Designing a minibinder against SarZ

The target is the HTH-type transcriptional regulator SarZ from Lebetimonas, possibly one domain of it.

Target sequence: MNLDIESFISLKLSNTLNTMRKVFNKAILEYDISSEQYIVLKLINEKKLTPTKIADILNKDKAAITRFINALEHKKLIKKENFIDKRSYKIVITEKGKTVLKDIDNIVLKFRKKIEKNISKEKIECLFEVLAKIEKIMKD

Starting binder sequence: SREEREVRRAVRDALDRYGPFDEDQVEGLAKFADEMNRLKEKAVRRGLEEIAERIDDIMYQASDAVEFAPISPEKTRRRIRGAVREARALAA

Co-folded model of the target and the binder:
């Protein structure tokens, strides 16, 4: 078995993600939002969620999600509703948030088209399947 | 008030404990932001609305600096300076 560092799946994933994030963050910097904040905003647009649910869906700790939520709220891209108590609330996107999301979605679409022009749909679908399987195996 | 003074002192203590900050090493800044979130919640529970809003701004600037550290050194430095300035003003 060869255990050299170039065979590490986790390192390949990390390097790919870091490269994509760097490119995306540069492209969206004018919107005063990071790629990770954009992902949180996009999820919130699809559902009314609690921070705990968002953390679970994104497989991130609650402290990190709380920081993203606070930043988005301060930027007026989301708002908090249903304050039954201070620890339980739901998050909804604002009209400003929807506008920013639409603009950034267009930028993401351009990057997606660039990838799809150079990598077949079959390979991309295979990649998604493999990543999902790896995640499931590691959780077991 | 006594409660107000306690929160202001806690902001000073956090600044001393986790600072100084720079854009190249944000671990302390992240811990500072987490502490500001905790103090904001405490201030809200105590009815210190103006103090809580100022702490919220400090927390936001610190958190945004952490987020943008690998993205924009200029924005990170600007956020750090703002967070420290407001924290010092609140603690005074």
């Amino acid at each position: 078995m060869n255990l050299d560092i170039e065979s590490f799946i986790s390192l390949k994933l990390s390097n790919t993600l870091n490269t994509m994030r760097k490119v995306f963050n540069k492209a969206i910097l004018e919107y005063d939002i990071s790629s990770e904040q954009y992902i949180v905003l996009k999820l919130i647009n699809e559902k009314k969620l609690t921070p705990t649910k968002i953390a679970d869906i994104l497989n991130k700790d609650k402290a990190a999600i709380t920081r993203f939520i606070n930043a988005l709220e301060h930027k007026k891209l989301i708002k908090k509703e249903n304050f039954i108590d201070k620890r339980s609330y739901k998050i909804v996107i604002t009209e400003k948030g929807k506008t920013v999301l639409k603009d950034i979605d267009n930028i993401v679409l351009k990057f997606r088209k660039k990838i799809e022009k150079n990598i077949s749909k079959e390979k991309i679908e295979c990649l998604f399947e493999v990543l999902a399987k790896i995640e499931k195996i590691m959780k077991d | 008030s006594r409660e107000e003074r306690e929160v202001r002192r806690a902001v000073r203590d956090a600044l001393d404990r986790y600072g100084p900050f720079d854009e190249d090493q944000v671990e302390g800044l992240a811990k500072f932001a987490d502490e500001m979130n905790r103090l904001k919640e405490k201030a809200v529970r105590r009815g210190l609305e103006e103090i809580a809003e100022r702490i919220d701004d400090i927390m936001y600037q610190a958190s945004d600096a952490v987020e943008f550290a690998p993205i924009s050194p200029e924005k990170t430095r600007r956020r750090i300076r703002g967070a420290v300035r407001e924290a010092r003003a609140l603690a005074a």

All structures and outcomes here are computed predictions, untested by experiment.

Round 1 combines Q25N and M59F. The binder's Gln25, in a loop, has no lasting contact with the target, while Met59, on helix 3, only grazes the target's Asn70. Together the changes shift predicted binding favorably, and this design becomes the incumbent. Asn25 stays out of contact, but Phe59 lies against the target's Thr66, Arg67 and Asn70, and the binder's Asp56 gains a hydrogen bond to Asn70. The broad ring is the likelier contributor, though the pairing prevents firm credit.

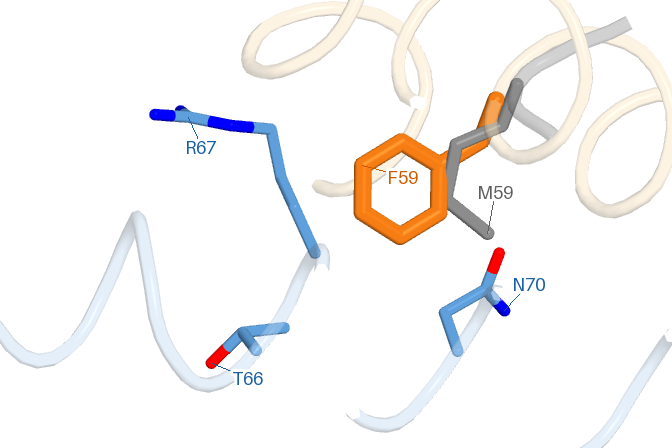
M59F near the target's Thr66, Arg67 and Asn70, with the old side chain gray, the new one orange and target residues blue. Here and below, any dashes link polar atoms that lie close in one sampled model; the text counts only contacts that most of the models share.

Round 2 makes D56E and Y60L on helix 3. Asp56 hydrogen-bonds to the target's Asn70 and His74, and Tyr60 rests against its Ala71, His74 and Lys75. The pair's predicted affinity trails the incumbent's by a wide margin. Glu56 holds no stable contact, and Leu60 meets Asn70 and His74 but misses Ala71 and Lys75. Lost hydrogen bonds and reduced coverage could both be responsible.

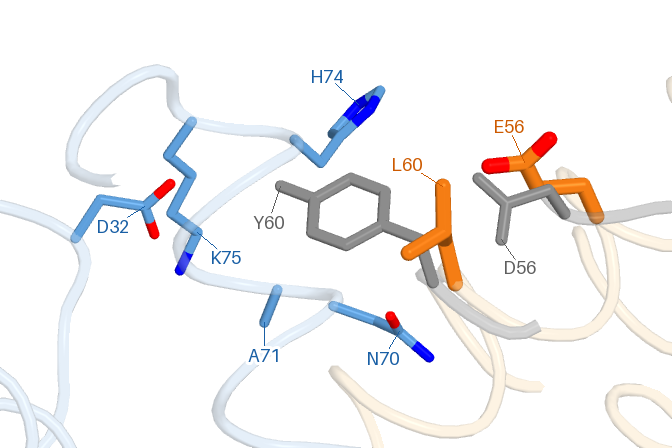
Y60L and D56E with the target's Asp32, Asn70, Ala71, His74 and Lys75.

Round 3 tries R79D on helix 4, where Arg79 forms a salt bridge with the target's Asp32. In silico this looks like an upgrade, and it joins the incumbent. Asp79 makes no persistent contact, but the binder's Lys75 is no longer close to the target's own Lys75. Relief of that repulsion may outweigh the lost bridge, since exposed salt bridges often contribute little.

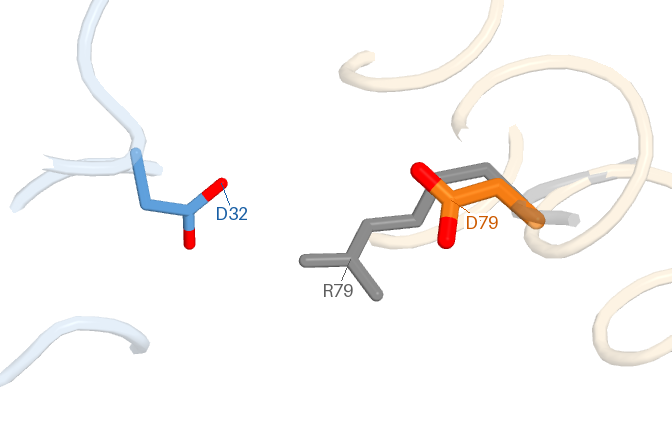
R79D and the target's Asp32.

Round 4 places V7F in helix 1, where Val7 makes no regular contact with the target. The change likely disfavors complex formation strongly. Phe7 does not engage the target either, yet contacts rearrange elsewhere, with the binder's Phe59 leaving the target's Thr66. Direct contacts offer no explanation; perhaps the bulky ring disturbs the binder's own packing.

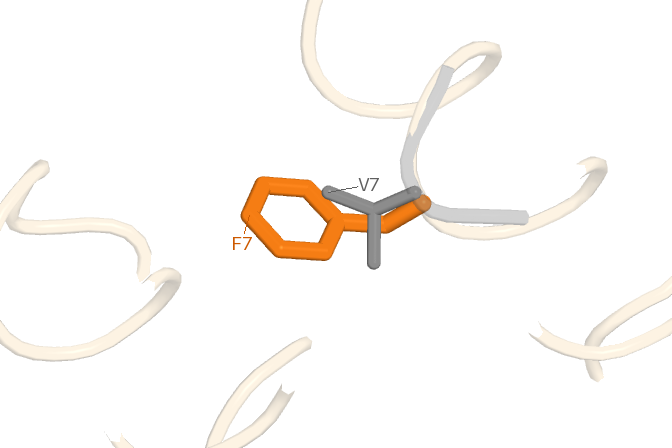
V7F, with the old binder laid onto the new pose and no target residue near enough to draw.

Round 5 takes D56E alone, lengthening the side chain that hydrogen-bonds to the target's Asn70 and His74. The modelled affinity is compromised. Glu56 loses those bonds and approaches the target's Glu73, so the extra methylene apparently carries the carboxylate toward a like charge. The drop is smaller than in round 2, suggesting that Y60L added harm there, although the incumbents differ.

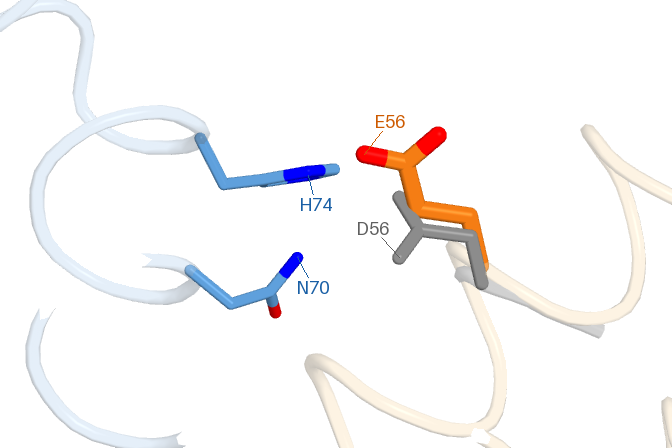
D56E beside the target's Asn70 and His74.

Round 6 makes E67M on helix 3. Glu67 hydrogen-bonds to the target's Ser34 and presses against both that serine and the target's Phe68. Placed in the incumbent, the change shifts predicted binding sharply for the worse. Met67 keeps the packing and reaches the target's Gln37, but the Ser34 hydrogen bond disappears, as does one from the binder's Asp64 to Gln37. Nonpolar contact seems a poor substitute for a good acceptor here.

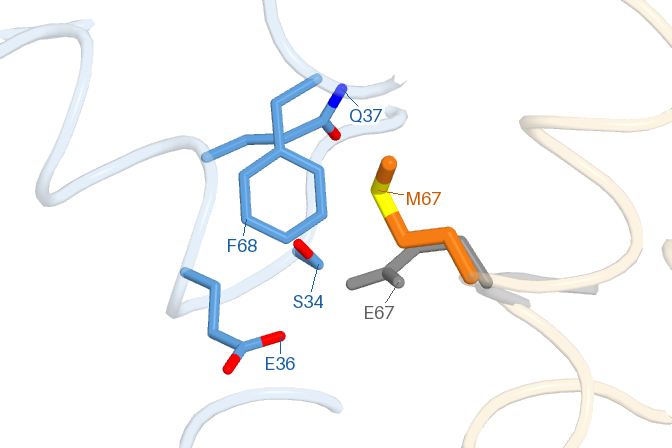
E67M with the target's Ser34, Glu36, Gln37 and Phe68.

Round 7 introduces D57G, at a helix 3 residue that only brushes the target's His74. The computed affinity falls far short of the incumbent's. Gly57 has the same marginal contact, so the interface does not account for this. Glycine's flexibility may destabilize this stretch of helix.

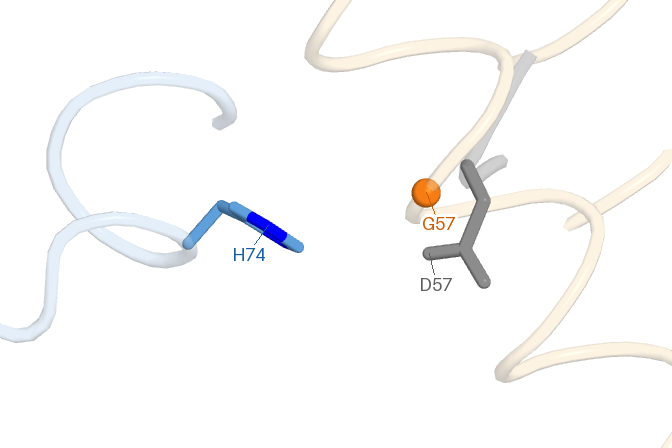
D57G near the target's His74.

Round 8 tries Y60Q, replacing the ring that covers the target's Ala71, His74 and Lys75. In silico it looks like a major downgrade. Gln60 retains only His74, while the binder's Asp56 loses its hydrogen bonds and Phe59 slips off the target's Thr66. A flexible, polar chain probably cannot supply the flat surface that seats this part of the helix.

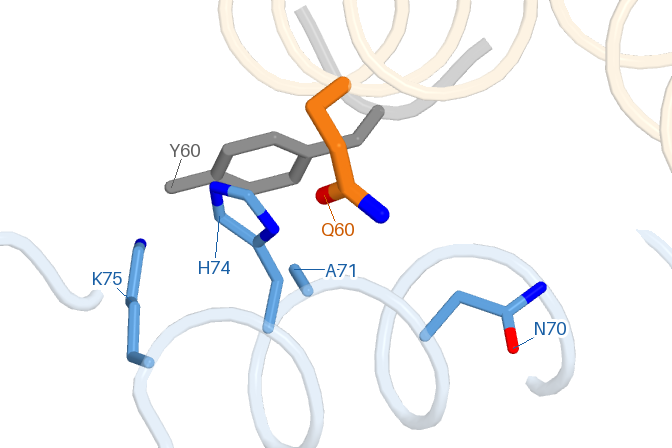
Y60Q with the target's Asn70, Ala71, His74 and Lys75.

Round 9 makes F68Y on helix 3, where the binder's Phe68 nestles against the target's Leu29, Asp32, Ile33 and Ser34. Complex formation is likely to be heavily disfavored. Tyr68 keeps Leu29 and hydrogen-bonds to the backbone of Ile33, but the rest of its packing goes, and the binder's Tyr60 leaves the target's Ala71. Accommodating the hydroxyl seems to displace the ring, costing more than the new bond returns.

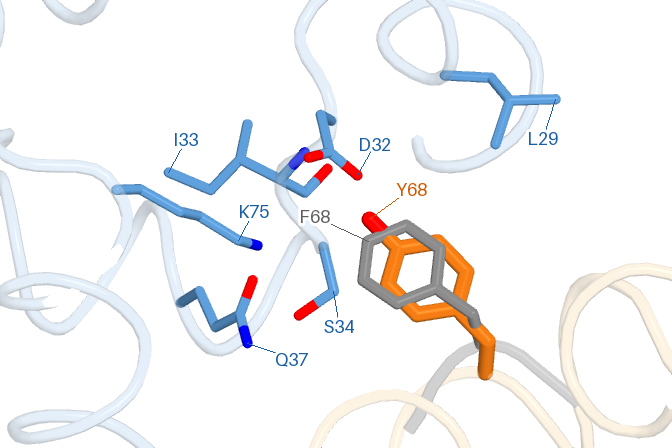
F68Y among the target's Leu29, Asp32, Ile33, Ser34, Gln37 and Lys75.

Round 10 brings in I71K on helix 3, where Ile71 sits against the target's Asn25 and Ser34. The predicted affinity is severely compromised. Lys71 preserves those contacts and adds a salt bridge to the target's Glu36, so the contacts alone do not explain the loss. Stripping water from a charged group and immobilizing a long chain may be too costly here.

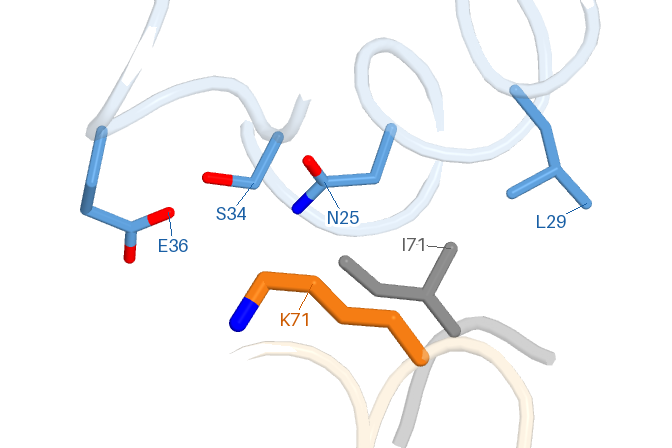
I71K with the target's Asn25, Leu29, Ser34 and Glu36.

Round 11 tests F59P, exchanging the ring that lies on the target's Thr66, Arg67 and Asn70. Modelled binding shifts very unfavorably. Pro59 makes no sustained contact, and the binder's Tyr60 loses the target's Lys75. Proline lacks a backbone NH, so it probably distorts helix 3 as well as vacating the patch.

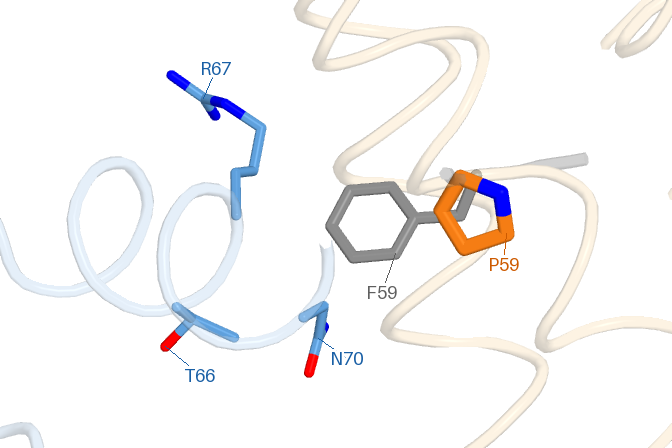
F59P beside the target's Thr66, Arg67 and Asn70.

Round 12 makes S63G on helix 3, where Ser63 leans on the target's Arg67. The predicted affinity exceeds the incumbent's, and the change is carried forward. Gly63 scarcely reaches Arg67, and the binder's Asp56 gives up its hydrogen bond to the target's Asn70. No new contact explains the gain; removing the side chain may ease crowding against the arginine.

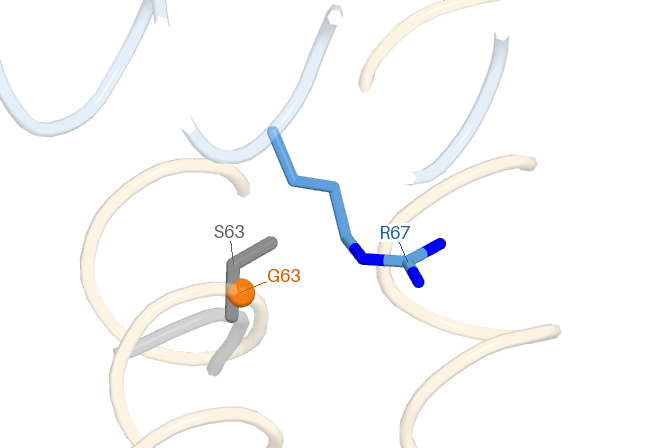
S63G and the target's Arg67.

Round 13 reverses a helix 3 charge with D64R. Asp64 lies near the target's like-charged Asp32, but hydrogen-bonds to its Gln37 and forms a salt bridge with its Lys75. The computed result looks like a downgrade. Arg64 pairs with Asp32 while abandoning Gln37 and Lys75, and the binder's Tyr60, Phe68 and Ser72 each lose some packing, despite gains elsewhere. The short acid apparently suits this mixed-charge site better, even with its repulsion.

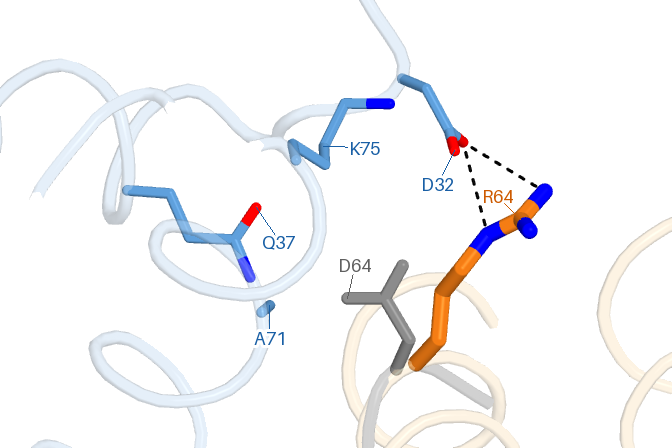
D64R with the target's Asp32, Gln37, Ala71 and Lys75.

Round 14 tries F59L, again at the ring spanning the target's Thr66, Arg67 and Asn70. The change likely disfavors complex formation. Leu59 reaches only Asn70, much as methionine did. Hydrophobicity alone seems insufficient without the ring's breadth, which supports M59F as the useful part of round 1.

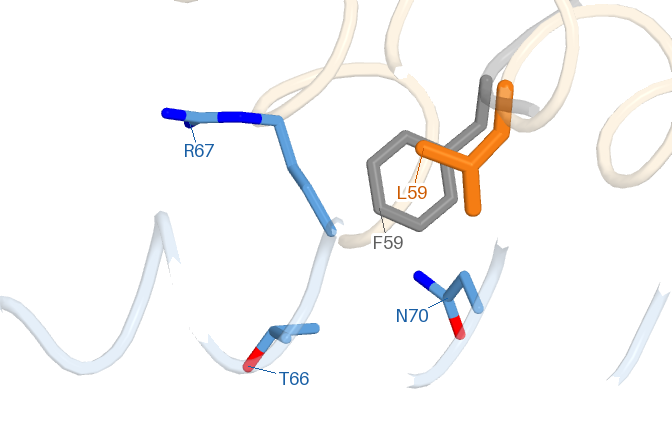
F59L near the target's Thr66, Arg67 and Asn70.

Round 15 makes Y60T, where tyrosine contacts the target's Ala71, His74 and Lys75. The expected affinity is reduced. Thr60 keeps His74 and hydrogen-bonds to the target's Asn70, but misses Ala71 and Lys75. That bond may soften the loss of the ring without making up for it.

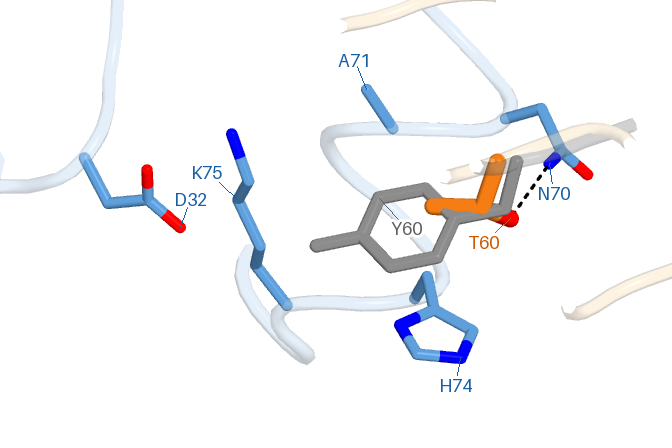
Y60T with the target's Asp32, Asn70, Ala71, His74 and Lys75.

Round 16 introduces Y60F, removing the hydroxyl from that same ring on the target's Ala71, His74 and Lys75. Predicted binding stays about where it was, and the incumbent remains. Phe60 preserves the same packing. Alongside the leucine, glutamine and threonine variants, this suggests that the ring does the work and the hydroxyl is dispensable.

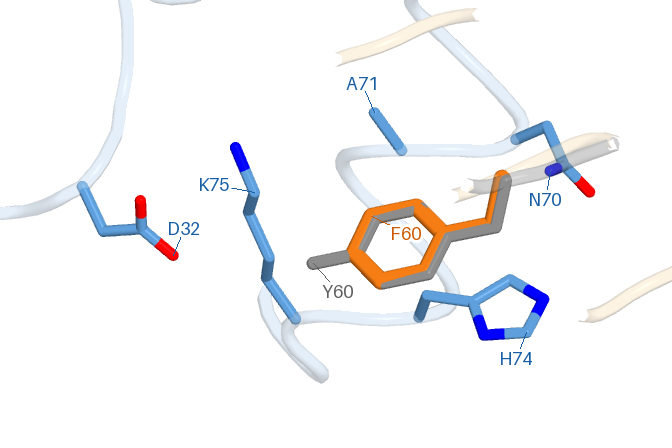
Y60F with the target's Asp32, Asn70, Ala71, His74 and Lys75.

The best design overall is that of round 12, carrying Q25N, M59F, S63G and R79D. It is predicted to bind far better than the starting design, with a confidently modelled interface.

Final binder sequence: SREEREVRRAVRDALDRYGPFDEDNVEGLAKFADEMNRLKEKAVRRGLEEIAERIDDIFYQAGDAVEFAPISPEKTRRDIRGAVREARALAA

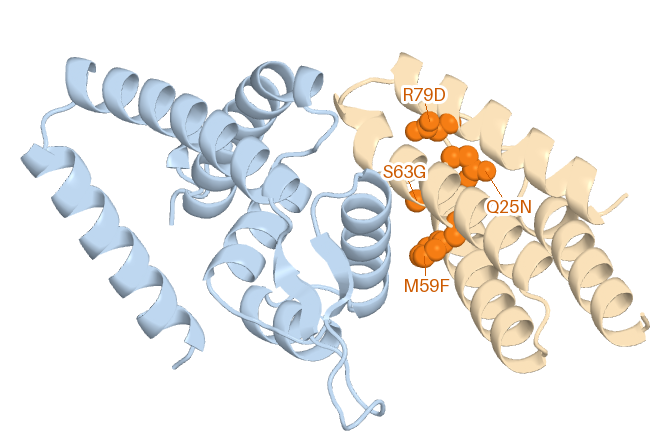
The final complex, with the target pale blue, the binder pale orange and side chains that differ from the start as orange spheres.

The predictions favor a binder whose helix 3 carries most of the interface with three aromatic rings: Phe59 on the target's Thr66, Arg67 and Asn70; tyrosine or phenylalanine at 60 on Ala71, His74 and Lys75; and Phe68 on Leu29, Ile33 and Ser34. Beside these, they prefer nonpolar Ile71 and glycine over serine at 63.

They also favor well-placed acids on the binder: Asp56 for the target's His74, Asp64 for its Gln37 and Lys75, and Glu67 for its Ser34. Salt bridges from the binder's Asp34 to the target's Arg67 and from its Lys75 to the target's Asp32 persist but were never varied, while position 79 does better with aspartate than arginine.

The models argue against losing the rings, adding a hydroxyl at 68, lengthening the acid at 56, or placing proline at 59, glycine at 57 or phenylalanine at 7. They also discourage positive charges at 64 and 71, where a new salt bridge accompanies weaker predicted binding.